The target is a bacterial NADPH-dependent FMN reductase-like domain-containing protein: MKRRYSMKLEKFLEEISPLISDKDTLAVNASPREAGNCRKMTALINKDIAGSSAVNLKDFDIKPCLGCLSCVAGHCLQKDDFGKLIKLIQDRRVLIIISPVFFTSIPAQLKALIDRCQVYWTNKLKPVRHCDGYFVLIGEQSKDYLDCASRPVKACFNTLGITHKGSYYILNNEIA

The starting binder is a nanobody: EVQLVESGGGLVQAGGSLRLSCVASGITVSDRILAWYRQPPGNERDWVATIKEDKLYYADSVKGRFTVSRDNAKNTLYLQMNSLEPEDTATYYCWDLQYYIWGQGTLVTVSS

A model of the two together, with the target as the first chain:
């Protein structure tokens, strides 16, 4: 029996739709690309699911964590778009993060967002309530990248107060 | 709806004192990490002080002069400002870390 690392697009859409239908859903496209399959997947999710909306992470100026430890005092010294994105997430019933595979994992831009959540981890605060989280990874090869790539995303969900409900791996040729 | 409303700003002479208030609604101040920021005219918003459980944190520029506190019964955060200097002139904002919520601000002007 072949080991299955990826899911067919049609099956994914059939599975996810009833889980998030009629819910206030935010889709976050984590790809830094102007175009491509993460953008197409984001559009498919946004089109087929009532109450959904979408943003591109590349449109937010979110700098990497500096490791400065200012978060111990309950603030981050960086003045950028991190808070704006947190505000968009916190009122949602569903969060879906769509990401390409970059070097067996997630792109640096998504990891920067995740690292900036340190302020919530350090202070034991969860800015989000009553939100289910999903992770969608899109890549070229039928290999098990999902476990590696999903670990930092799951940690981010937990830190923010988002319940991780599923992770999915879709091959690029399923979307094109 | 979560709201933070600042008050108590005004004109004061150097060396004077003021107490700012931030009344919260939609959240309870007792279990929050709350902070004061200030925005001097023509400048960016700067962190001033944080209250975190029983711990108080202050920017170096205000240590020994400013005191942050809260009154849980009134659901209110305070900033007591003593020994005011012209450099303390700013719009003062209260802020909630958990929800990233700002108040509308209260203006403090310190004349020499």

The site spans helices and loops around target residues 71–90 and 119–129. The binder's CDR2 meets target V72 and A73, its framework reaches target H75 and K79, and CDR3 lies along target K87, Y120 and L125. Residues belong to the binder unless marked as the target's, and numbering is sequential along each chain. All structures and binding outcomes here come from computation rather than measurement.

Q: I33 in CDR1 rests against target N123 and L125, while Y99 in CDR3 grazes target K87, Q90, P127 and R129. What do I33P and Y99P do?

A: Computed binding drops sharply, and no reliable pose emerges. Proline restricts the backbone and removes its hydrogen-bond donor, which may distort either loop.

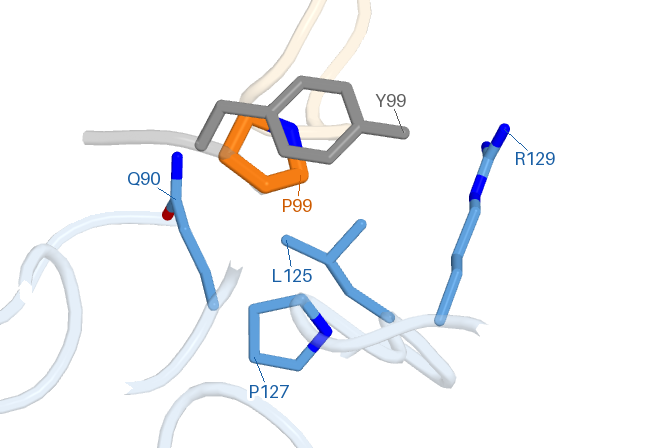
Y99P is shown with the old side chain gray, the new one orange, and target Q90, L125, P127 and R129 blue. Only one of the repeated predictions is pictured each time, with dashes for its possible hydrogen bonds; a bond that most other predictions lack is treated as absent in the text.

Q: Y57 lies against target V72 and A73, and W95 brushes target G74 and H75. How does a variant with Y57R and W95F fare?

A: The pair is predicted to be very harmful, leaving the binder's placement uncertain. Arginine may suit the small nonpolar patch poorly, or the binder may need tryptophan's bulk at 95.

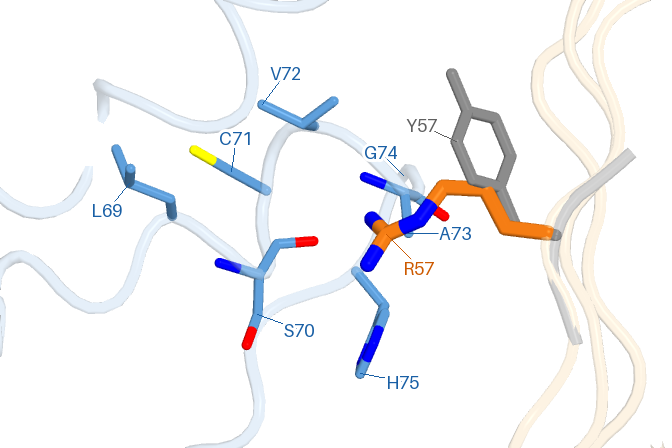
Y57R is overlaid on the earlier pose beside target V72 and A73.

Q: Y100 sits against target G83 and K87, next to the loosely engaged Y99. What follows from Y99K and Y100V?

A: Computed binding goes down. K99 and Q98 gain backbone hydrogen bonds to target K87 and Q90 respectively, but V100 reaches only target G83. Losing aromatic surface probably outweighs the added bonds.

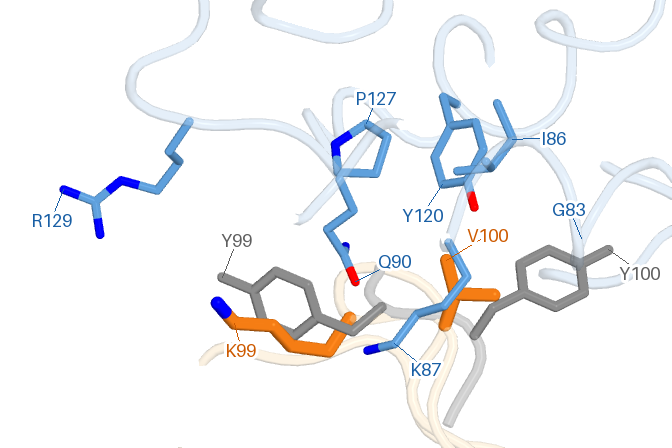
Y99K and Y100V appear with target G83, K87 and Q90.

Q: I33 contacts target N123 and L125, and Y99 skims the patch around target P127. What about I33V with Y99W?

A: Computed binding goes up, making this the best design so far. V33 touches target G74 and L125. W99 settles against target Q90, P127 and R129, and its backbone hydrogen-bonds to target K87 and Q90. The larger ring plausibly fills this patch better, though V33 may contribute.

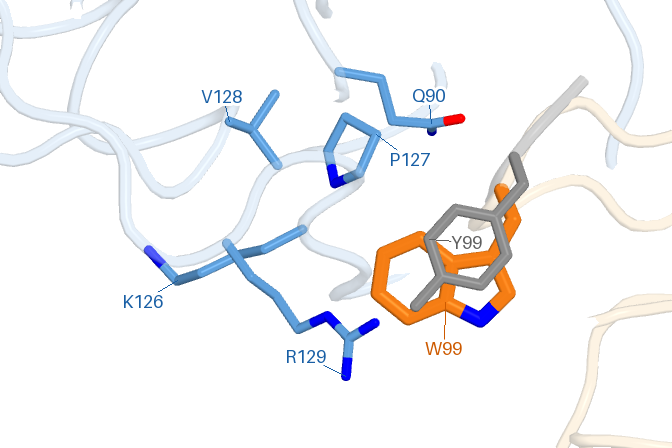
Y99W is shown among target Q90, P127 and R129.

Q: W95 grazes target G74. L97 nestles among target G74, V119, Y120, N123 and L125, its backbone hydrogen-bonded to that tyrosine. What happens with W95S and L97H?

A: A steep fall in computed binding follows, with no dependable pose. Polar histidine may fit leucine's largely nonpolar pocket badly, and serine may leave CDR3 less supported.

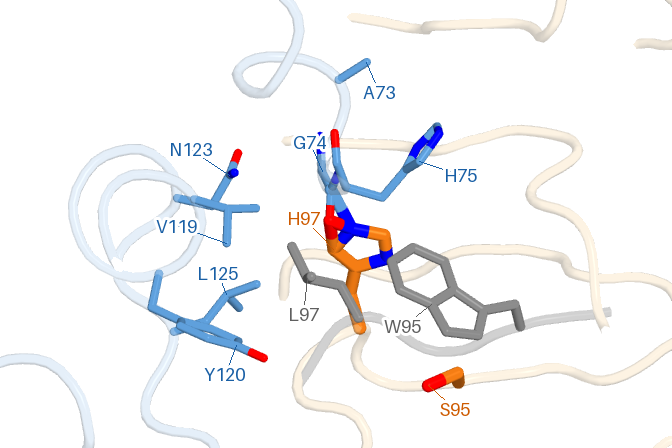
W95S and L97H appear near target G74, V119, Y120 and L125.

Q: W99 covers target Q90, P127 and R129, while Y100 meets target G83 and K87. How do W99E and Y100Q compare?

A: They are predicted to be strongly harmful. E99 forms a salt bridge with target R129 and Q100 hydrogen-bonds to target Y120, but V33 and L97 lose target G74. The polar links apparently cannot replace broad ring packing.

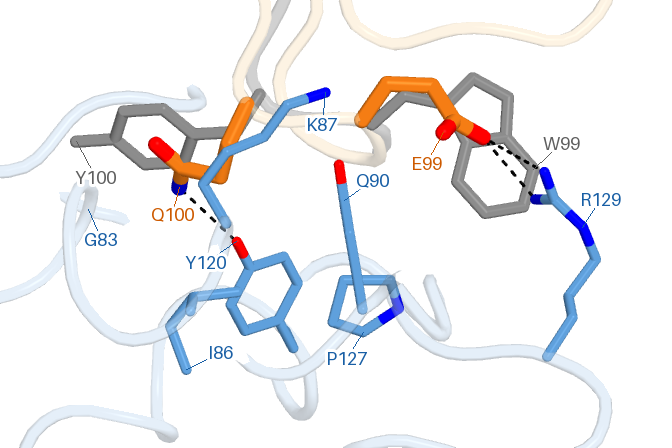
W99E and Y100Q are drawn with target I86, Q90, Y120 and R129.

Q: K52 in CDR2 hydrogen-bonds to target N123 and the backbone of target V72, while I101 just reaches target K87. What do K52G and I101L bring?

A: Computed binding goes far down. Neither new residue keeps a steady contact. A likely cause is losing the lysine that bridges two segments of the target.

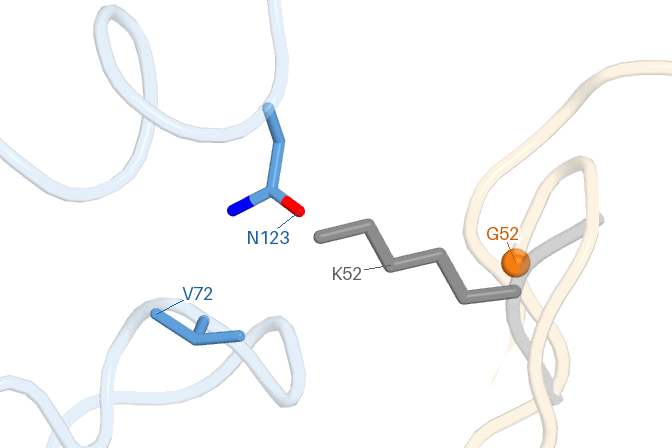
K52G is shown opposite target V72 and N123.

Q: Y57 rests on target A73. Q98 lies against target L125 and hydrogen-bonds to the backbone of target K126. What is the effect of Y57S and Q98R?

A: The predicted harm is large, and the binder cannot be placed reliably. Serine may give up useful ring packing, or arginine may be awkward at 98.

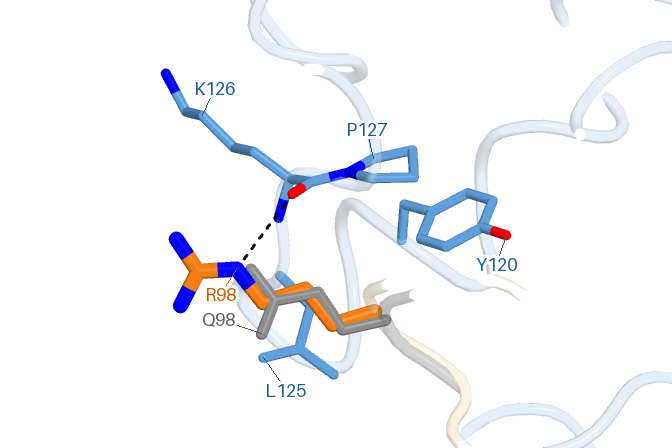
Q98R appears beside target L125 and K126.

Q: K52 links target V72 and N123, and W99 spans target Q90, P127 and R129. What comes of K52T and W99F?

A: Computed binding declines. T52 only brushes target V72, F99 keeps the backbone bonds but misses target P127, and V33 loses target G74. Both replacements may simply have too little reach.

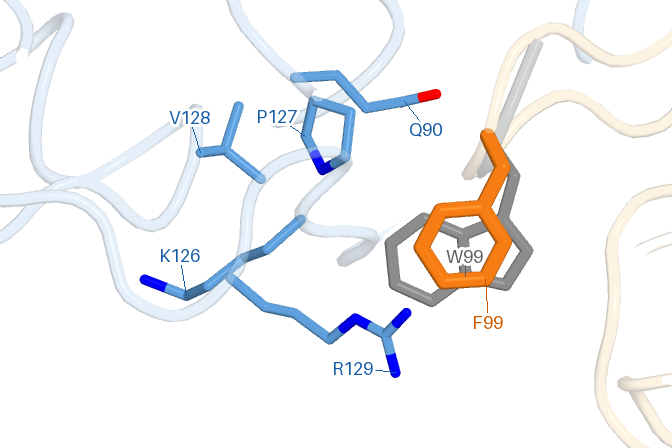
W99F is drawn with target Q90, P127 and R129.

Q: Q98 touches target L125 and bonds to the backbone of target K126, while I101 grazes target K87. How do Q98K and I101L fare?

A: The pair is predicted to be helpful and joins V33 and W99 in the best design so far. K98 stays against target L125 without the hydrogen bond, and L101 still only grazes target K87. These contacts do not explain the gain.

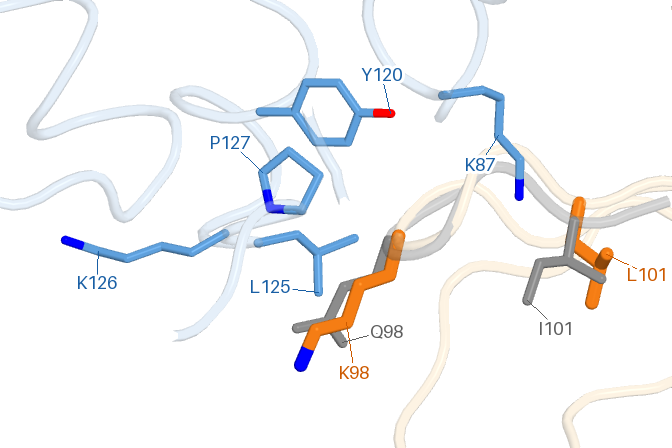
Q98K and I101L appear with target K87, L125 and K126.

Q: K52 bonds to target V72 and N123, and L97 occupies the pocket lined by target V119, Y120 and L125. What about K52S with L97F?

A: Computed binding falls a long way, and no trustworthy pose is found. Serine is probably too short to bridge, and phenylalanine may crowd the pocket.

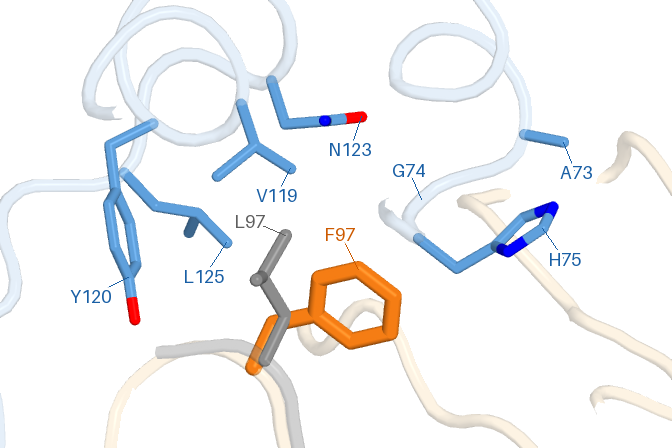
L97F is overlaid on the earlier pose among target V119, Y120, N123 and L125.

Q: D54 has no lasting target contact, and Y100 leans on target G83 and K87. What do D54N and Y100W do?

A: Computed binding rises, and both substitutions enter the best design so far. W100 keeps tyrosine's contacts and adds target F82 and Y120, while N54 remains unengaged. Wider aromatic packing is the likely reason, although removing the charge at 54 could matter.

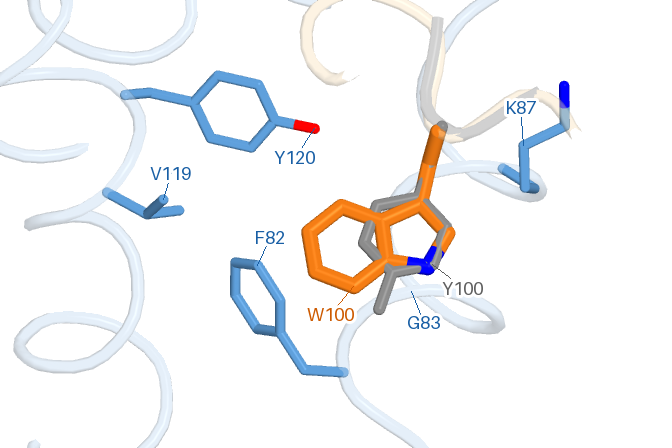
Y100W is shown with target F82, G83, K87 and Y120.

Q: K98 now lies along target L125 and K126, and L101 skims target K87. What follows from K98L and the reversion L101I?

A: This variant is predicted to be harmful. L98 contacts target L125 and P127 and makes backbone hydrogen bonds to target Q90 and Y120. However, W99 loses its backbone bonds and its packing against target P127, suggesting that the loop shifts at its expense.

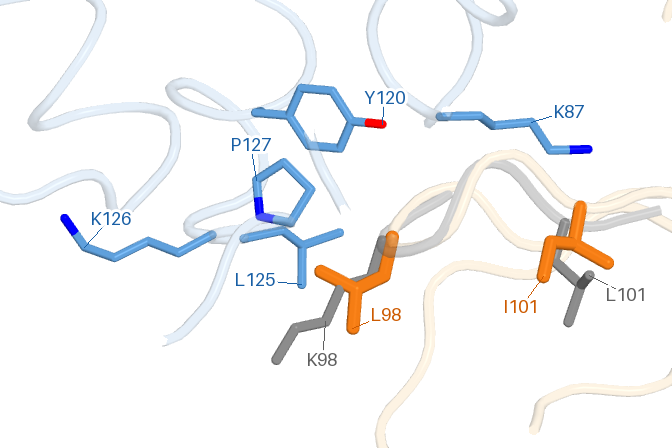
K98L and L101I are drawn near target K87, L125 and P127.

Q: K98 contacts target L125 and K126, while W100 meets target F82, G83, K87 and Y120. What happens with K98Q and W100Q?

A: Computed binding goes down sharply. Q98 regains its bond to the backbone of target K126. Q100 hydrogen-bonds to target K87 and Y120 but leaves target F82 and G83. Since earlier designs accommodate Q98, the missing ring is the likelier main cause.

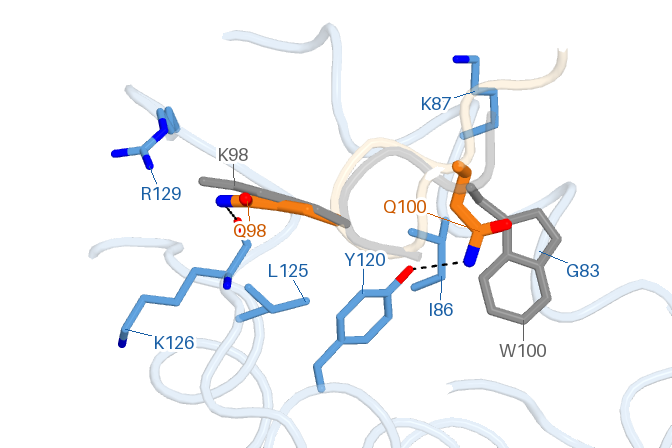
K98Q and W100Q appear with target K87, Y120 and K126.

Q: K98 rests along target L125 and K126, and W99 against target Q90, P127 and R129. How do K98Y and W99D compare?

A: Together they are predicted to be very harmful. Y98 adds hydrogen bonds and touches target P127, but D99 offers only a hydrogen bond to target Q90. V33 also loses target N123, and D46 its salt bridge to target K79. Removing tryptophan's packing may unsettle the wider interface.

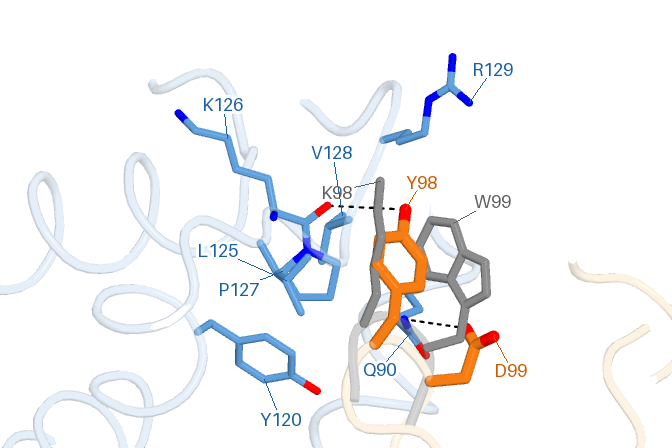
K98Y and W99D are shown among target Q90, L125, P127 and R129.

Q: T50 touches target A73 and hydrogen-bonds to its backbone, while W95 now rests on target H75. What comes of T50V and W95A?

A: Computed binding plunges, and the pose is unresolved. Valine resembles threonine in shape but lacks its hydroxyl, and alanine removes a large ring. Either loss could be responsible.

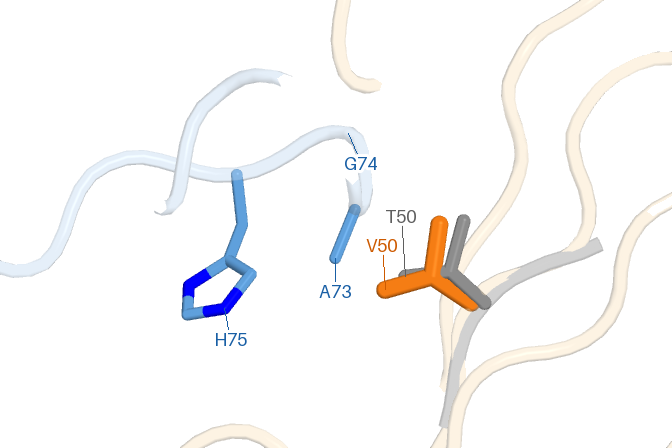
T50V is overlaid on the earlier pose beside target A73, G74 and H75.

The best design overall carries I33V, D54N, Q98K, Y99W, Y100W and I101L, with a confidently modelled interface and computed binding far above that of the start: EVQLVESGGGLVQAGGSLRLSCVASGITVSDRVLAWYRQPPGNERDWVATIKENKLYYADSVKGRFTVSRDNAKNTLYLQMNSLEPEDTATYYCWDLKWWLWGQGTLVTVSS

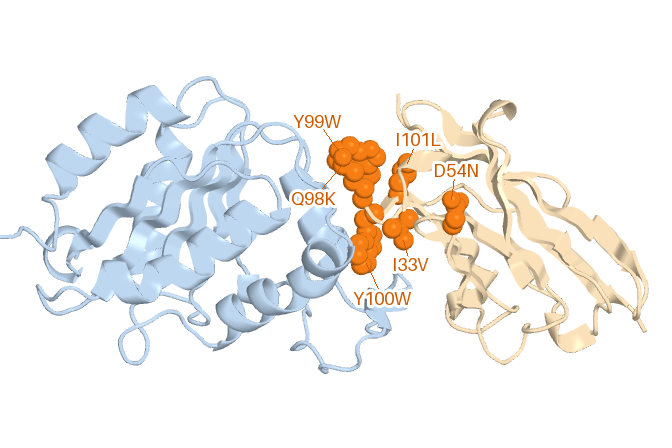
The final complex shows the target in pale blue, the binder in pale orange and the substituted side chains as orange spheres.

Against this target, the predictions favor large aromatic side chains in CDR3: tryptophan at 99 over target Q90, P127 and R129, and tryptophan at 100 against target F82, G83, K87 and Y120. Nearby, they favor leucine at 97 in the pocket by target V119, with valine at 33 and lysine at 98 against target L125.

They also favor keeping the long hydrogen-bond donor K52, the hydroxyl of T50, and the rings of Y57 and W95 along target residues 72–75. Framework W47 packs there too, and E44 and D46 pair with target K79, though no variant tests these three.

Variants that put proline in the loops, shorten K52, replace W95 or L97, or trade interface rings for small or polar side chains all lower computed binding, even when new hydrogen bonds appear. Because the substitutions come in pairs, each position's share remains an inference.